An arginine on a strand, in a site that also took in aromatic and aliphatic side chains, was the landmark of this target, a bacterial ParB/Sulfiredoxin domain-containing protein. The binder was an antibody Fv. Nothing was measured in a lab: structures and outcomes alike were computed.

Target: MPVIDLAWHLDLPFWANGGKPFKVRPSAVAADRSRYPAQWERTMAADLRFALHARTRSTGQVVILDGIHRLLKASILGWPTVNVRLLTEADLDDIAIAAPR

Starting Fv: VH: QVQLVQSGAEVKKPGSSVKVSCKASGGSSLFDAFSWVRQAPGQGLEWMGWIIQLLDIANYAQKFQGRVIITADESSNTAYMELNSLKSEDTAVYYCAKGSLRRISDDGFLSLSAIDIWGQGTMVTVSS VL: DIVLTQTPLSLPVSLGDQASISCRSSQSLLDSDGNTYFHWYLQKPGQSPKLLIYKVSNRASGVPDRFSGSGSGTDFTLKISRVEAEDLGVYFCSQVNSYALVTFGAGTKLELK

Structure prediction before any mutation:
Amino acid sequence: MPVIDLAWHLDLPFWANGGKPFKVRPSAVAADRSRYPAQWERTMAADLRFALHARTRSTGQVVILDGIHRLLKASILGWPTVNVRLLTEADLDDIAIAAPR
Amino acid sequence: QVQLVQSGAEVKKPGSSVKVSCKASGGSSLFDAFSWVRQAPGQGLEWMGWIIQLLDIANYAQKFQGRVIITADESSNTAYMELNSLKSEDTAVYYCAKGSLRRISDDGFLSLSAIDIWGQGTMVTVSS
Amino acid sequence: DIVLTQTPLSLPVSLGDQASISCRSSQSLLDSDGNTYFHWYLQKPGQSPKLLIYKVSNRASGVPDRFSGSGSGTDFTLKISRVEAEDLGVYFCSQVNSYALVTFGAGTKLELK
Repeated sequence: MPVIDLAWHLDLPFWANGGKPFKVRPSAVAADRSRYPAQWERTMAADLRFALHARTRSTGQVVILDGIHRLLKASILGWPTVNVRLLTEADLDDIAIAAPR
Repeated sequence: QVQLVQSGAEVKKPGSSVKVSCKASGGSSLFDAFSWVRQAPGQGLEWMGWIIQLLDIANYAQKFQGRVIITADESSNTAYMELNSLKSEDTAVYYCAKGSLRRISDDGFLSLSAIDIWGQGTMVTVSS
Repeated sequence: DIVLTQTPLSLPVSLGDQASISCRSSQSLLDSDGNTYFHWYLQKPGQSPKLLIYKVSNRASGVPDRFSGSGSGTDFTLKISRVEAEDLGVYFCSQVNSYALVTFGAGTKLELK
């Protein structure tokens, strides 16, 4: 899947700052790695052999459920595409993402 | 200042459906979760389900699975709850509420921390 | 499903009294992240519920310090050191599990004697 079609995730505040969730944009980590050394190290350690896990919204837009560090690494390295696995309802139950019990 | 404003009261016949709207004034984000909670007259609070806007995934309490549809329209900052096959025991005030999200893992899993901001409630009366 | 049992269901008080409300969970609410996603809500007559205490002991914005929450695991308590007229209403305990399933206790009505 083209990285450019997923790049909008990098401008969302997915990552914590000072223990507070949803404060740091992945793009900010790429722009100033000295300010965010732990997130930079996790990004550079990400293994791009593994597919990102995603779901398609009702609008047709693909949303990443898992693999934002892999996406940022691919973007930094200039990769044109990444491997994406679209998860089913059964897959979501297995990974315990907001599933009903 | 965020406020949740719900659609007006409704009177329905058994077997029909109702769709209640909930608009977030002051905007919403993809990291918002909207919950629906109902309260029958003189009774306690009953959670019905929620939706995470980022994922466009709704989760339902088992009691309502198959009868309730929760949706969100990002462009209008509005969440909806539709309850089908209405019975007299569905007579209640229906609240929308906005929840605080949390991350279960650093790699992107999301859950709900708390329900925080509540709408004014919508009375739905089901009578023959 | 996780069941929350509140006691008492009705708590008659005089203004200035100390009040104590208990909530017991059918299973431990300690999350793997070390937090306990257990909360208290107050519903005043004719109003929507309002968040009072989050994560066991944290007062929500604007909540007076006469309210305190405590507990761990399965047993939780809300205390009001000096009841005021604005504190009257129904108190609900609530939990959110890691699958974002929400339950409420049956409620405790704090009312004048």

Numbering ran sequentially along each chain. Binder residues were marked VH or VL, and unmarked residues belonged to the target.

Predicted binding after the first swap, VH S105E in CDR-H3, was about the same as at the start. The Fv had no reliable placement with either serine or glutamate, so there were no contacts to compare. The starting design remained the current lead.

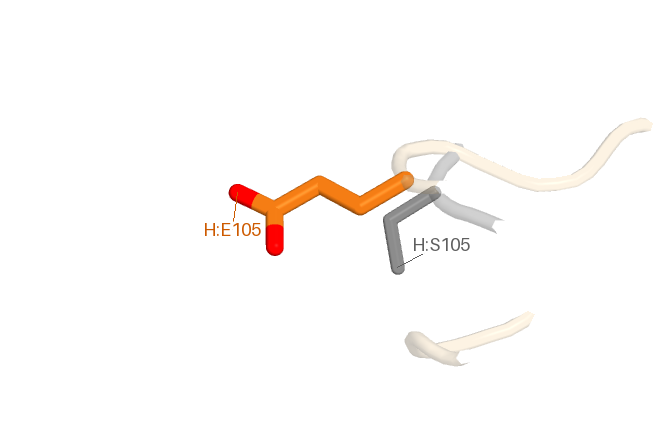
VH S105E, with the old side chain gray and the new one orange; target residues, blue in the close-ups, were too distant to draw. Each close-up shows one of several predicted models, with close polar atoms joined by dashes; the text follows the consensus of the predictions, so the two can differ.

With VH F31W in CDR-H1 and VL Y99K in CDR-L3 introduced, binding was expected to stay about level. The larger ring and added positive charge left the docking uncertain, and neither was kept.

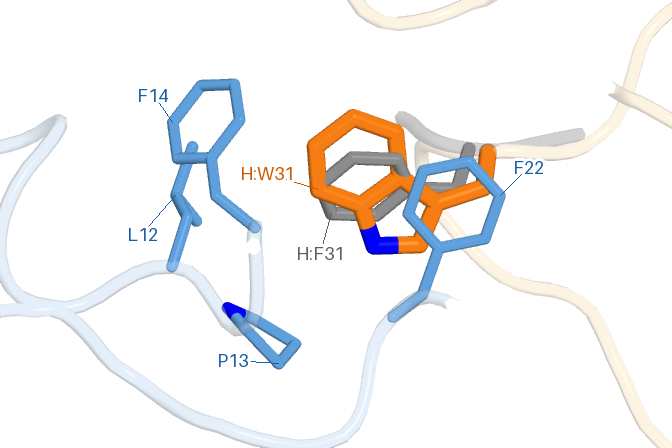
VH F31W with target L12, P13, F14 and F22.

When VH Q53L/L101R was applied, predicted binding went down. CDR-H2 lost an amide and CDR-H3 gained a charge, but without a trustworthy pose, contacts could not explain the decline. Both swaps were dropped.

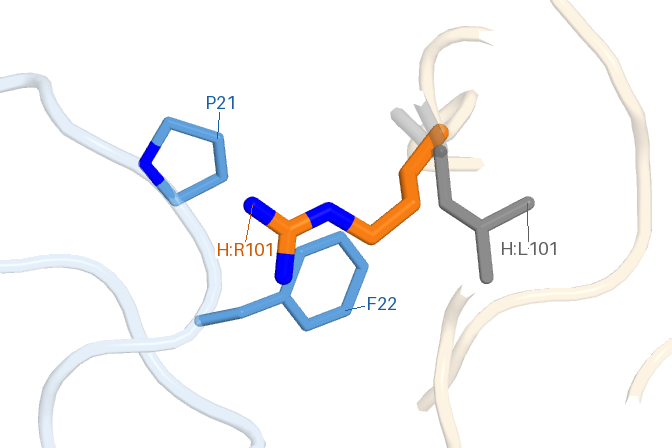
VH L101R with target P21 and F22.

The VH L55Y variant was predicted to bind far more avidly than the current lead. The Fv now took a defined pose, in which this CDR-H2 residue hydrogen-bonded to R55 through its backbone and rested against L65. The broader aromatic side chain may have fitted the target's strands better than leucine did, settling the loop. This variant became the current lead.

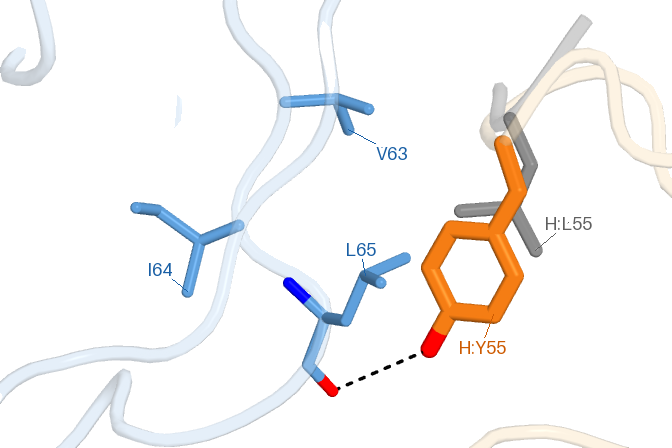
VH L55Y with target V63, I64 and L65.

The computed effect of VH I104D/F109Y, both in CDR-H3, was favorable. VH 104 made no lasting target contact as either residue. VH F109 had lain against L65 and I95, and tyrosine kept both while reaching D66 and I97. That wider footprint suggested the tyrosine as the cause, though the step did not separate the swaps. Both were carried forward.

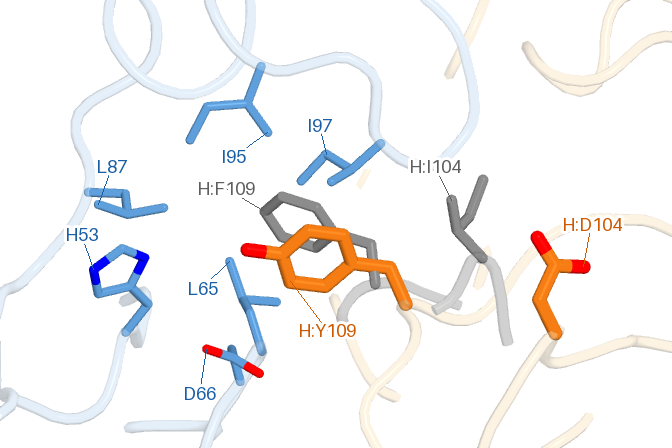
VH I104D/F109Y with target H53, L65, D66, L87, I95 and I97.

Given VH F31L/I57L, the variant was expected to fall short of the current lead. VH F31 had covered the loop residues L12, P13, F14 and F22, whereas leucine held only P13 and F14. In CDR-H2, VH L57 merely grazed R55 and L92, where isoleucine had sat snugly. Either loosening could have mattered, and the pair was discarded.

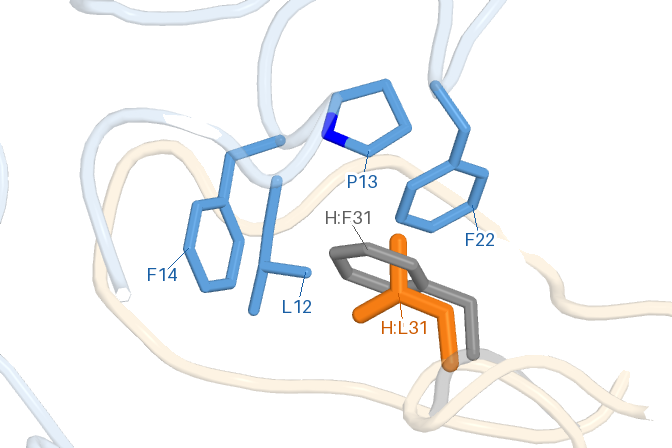
VH F31L with target L12, P13, F14 and F22.

Modelled binding after VH S105E, now tried in a docked design, was essentially unchanged. Serine had no stable partner, and glutamate only brushed R42 without forming a salt bridge. The swap was not kept.

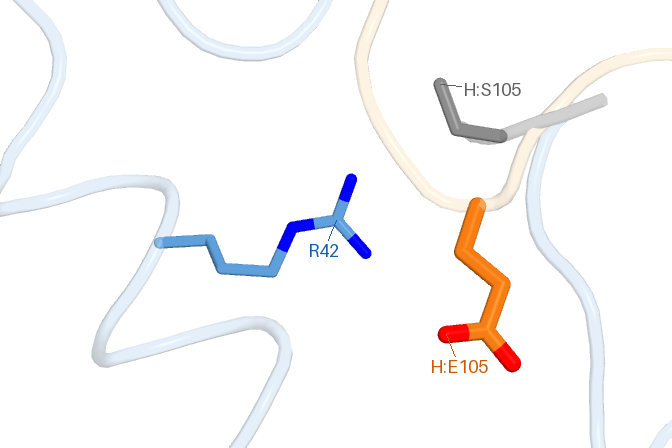
VH S105E with target R42.

Introducing VH L110T into CDR-H3 was predicted to weaken binding. Leucine had leaned on F22, while the shorter, more polar threonine left that ring and scarcely reached I97. VL Y99 also lost its contact with A99. Reduced nonpolar packing was the likely cost, and leucine stayed.

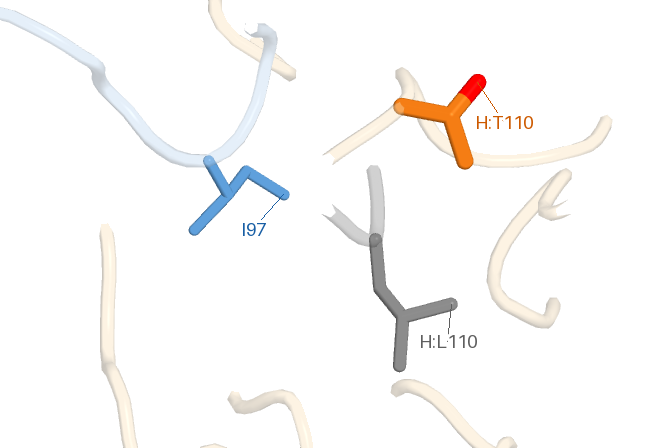
VH L110T with target I97, the old binder overlaid on the new pose.

With VH F31L/S113A applied, computed binding stayed about flat. This time VH L31 held F22 as well as P13 and F14, and VH I57 gained contact with I97. VH 113, in CDR-H3, had no steady partner before or after. Retaining F22 or gaining I97 might explain why leucine was tolerated here. The current lead stood.

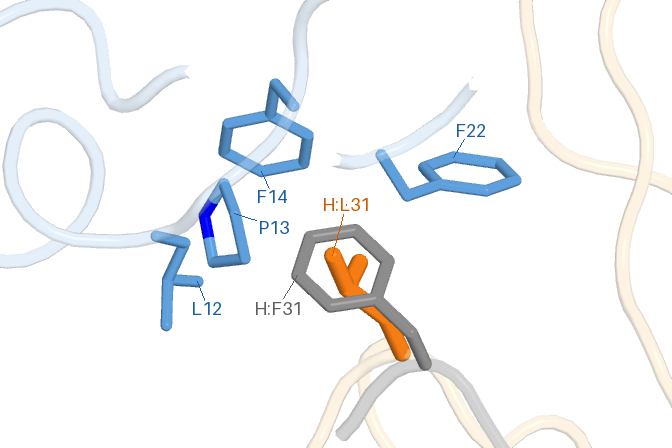
VH F31L beside target L12, P13, F14 and F22.

The VH L30V variant was predicted to bind about as well as the current lead. In CDR-H1, leucine's glancing contacts with W8, L12 and R57 gave way to firmer valine packing on L12 alone, while VL Y99 lost A99. These changes may have offset each other, and the swap was set aside.

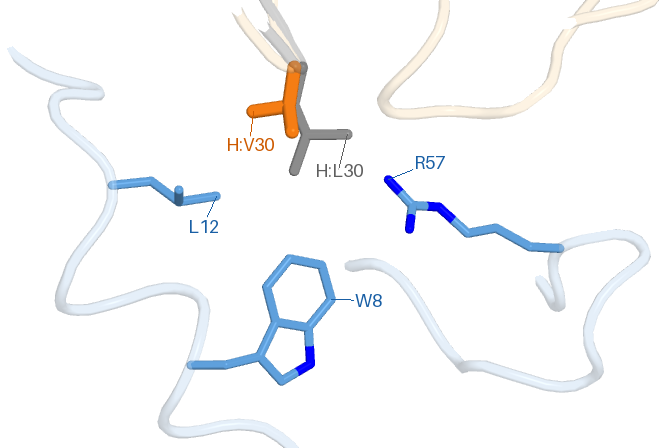
VH L30V with target W8, L12 and R57.

The modelled effect of VH I57L with VL Y99D was favorable. VH L57 now kept isoleucine's contacts with R55 and L92 and added I97. VL Y99 had rested on A96 and A99, whereas aspartate only skimmed A96 and A98. Meanwhile VH N59 gained packing on A98 and a hydrogen bond to the A99 backbone. Since VH I57L had also appeared in a losing pair, its value probably depended on context, and the smaller VL residue may have let the target's tail settle against CDR-H2. Both swaps entered the current lead.

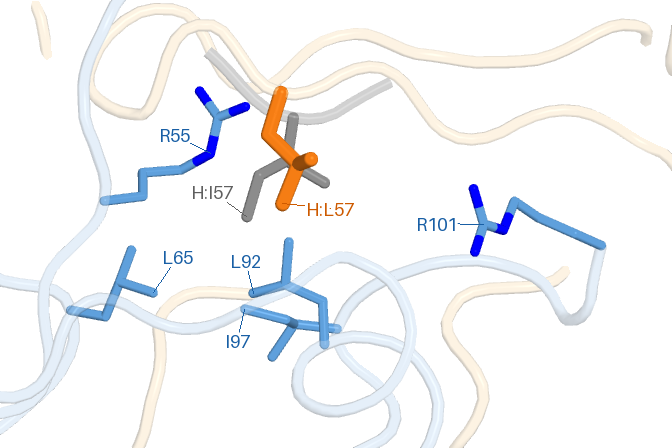
VH I57L with target R55, L65, L92, I97 and R101.

Given VH Y55M/D107N, binding was expected to fall far short of the current lead's. Methionine kept the backbone bond to R55 and the packing on L65, but lost the I97 contact and the hydrogen bond to the L65 backbone that tyrosine had by then acquired. In CDR-H3, asparagine removed a like-charge pairing with D66 but gave up a hydrogen bond to H69, only grazing D66 and I95. VH N59 also lost its packing on A99. The losses apparently outweighed any charge relief, though neither swap could be blamed alone. Both were rejected.

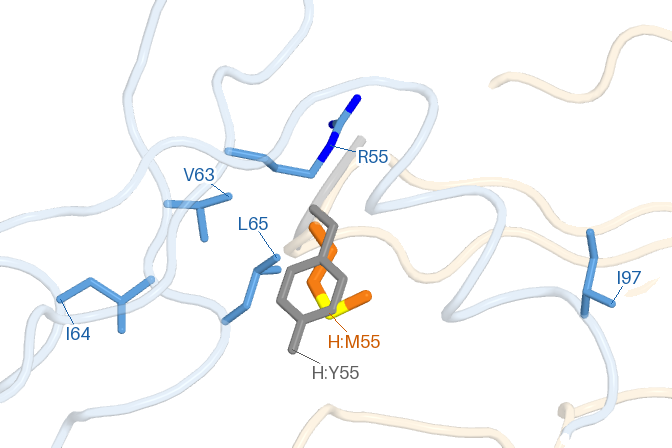
VH Y55M with target R55, V63, I64, L65 and I97.

Predicted binding after VH N59V in CDR-H2 was weaker. Asparagine had nestled against A98 and A99 and hydrogen-bonded to the latter's backbone. Valine, whose side chain cannot make that bond, had no persistent contact, suggesting that the amide helped hold the tail. Asparagine was retained.

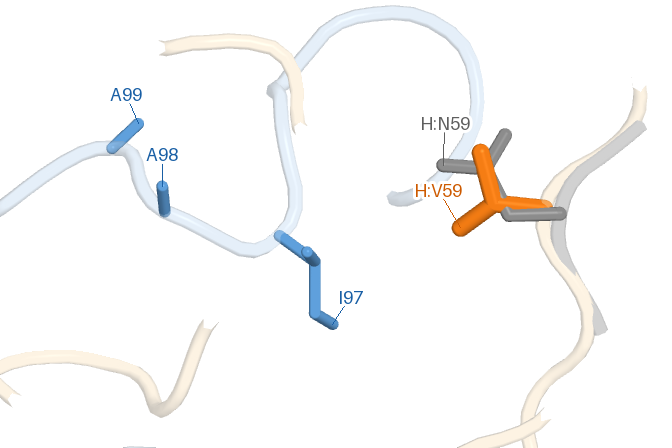
VH N59V with target I97, A98 and A99.

With VH L54I/G108L introduced, binding was predicted to weaken sharply. In CDR-H2, isoleucine kept F14 and the backbone bond to R57 but lost W8 and V63. In CDR-H3, glycine had lightly touched L65 and D66, whereas leucine pressed on D66 and I95. The pose shifted, separating VH L30 from L12 and VH L57 from I97, and breaking the hydrogen bond from VH Y55 to L65. Altered branching, added bulk or both could have been responsible. Neither swap was kept.

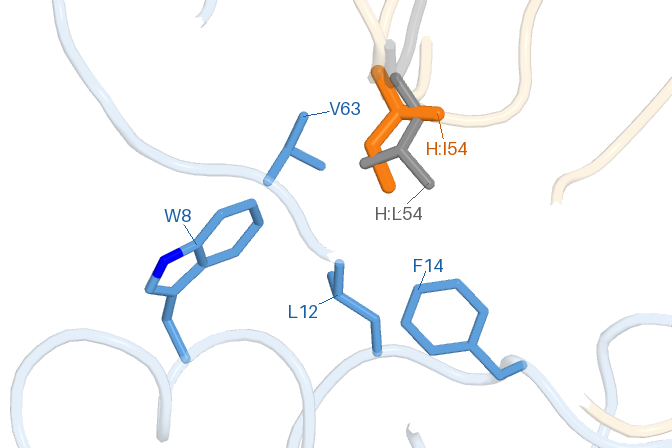
VH L54I with target W8, L12, F14 and V63.

The best design overall carried VH L55Y/I57L/I104D/F109Y and VL Y99D. It was predicted to bind far better than the start, with moderate confidence in its interface.

Final Fv: VH: QVQLVQSGAEVKKPGSSVKVSCKASGGSSLFDAFSWVRQAPGQGLEWMGWIIQLYDLANYAQKFQGRVIITADESSNTAYMELNSLKSEDTAVYYCAKGSLRRDSDDGYLSLSAIDIWGQGTMVTVSS VL: DIVLTQTPLSLPVSLGDQASISCRSSQSLLDSDGNTYFHWYLQKPGQSPKLLIYKVSNRASGVPDRFSGSGSGTDFTLKISRVEAEDLGVYFCSQVNSDALVTFGAGTKLELK

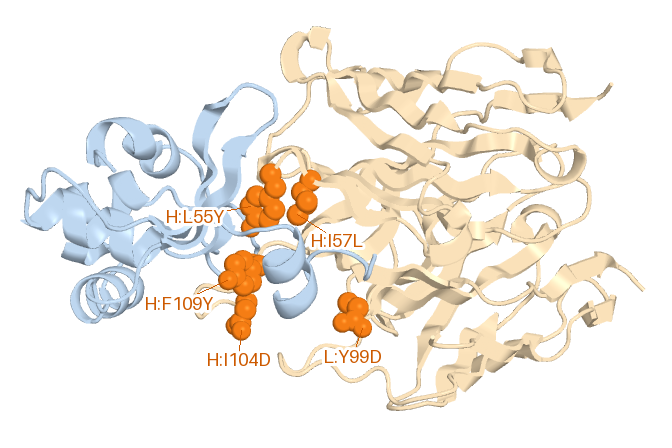
The whole final complex, with the target pale blue, the binder pale orange and side chains changed from the start as orange spheres.

The predictions favored a CDR-H2 laid along the target's strand, with the backbone of VH 53 to 56 bonded to R55 and R57, and framework VH E74 forming a salt bridge with R57. Tyrosine at VH 55, against L65, had the strongest support. Single swaps also favored an amide at VH 59 for the A99 backbone and leucine at VH 110 for F22. Paired swaps pointed more tentatively to leucine at VH 54 among W8, F14 and V63, tyrosine at VH 109 over L65 and I95, and leucine at VH 57 together with aspartate at VL 99. A hydrophobic side chain reaching F22 appeared to suit VH 31.

The swaps to avoid, by these predictions, were VH N59V, VH L110T, the pairs VH Q53L/L101R and VH F31L/I57L, and above all VH Y55M/D107N and VH L54I/G108L. Overall, the models favored close nonpolar packing backed by hydrogen bonds to the target's backbone.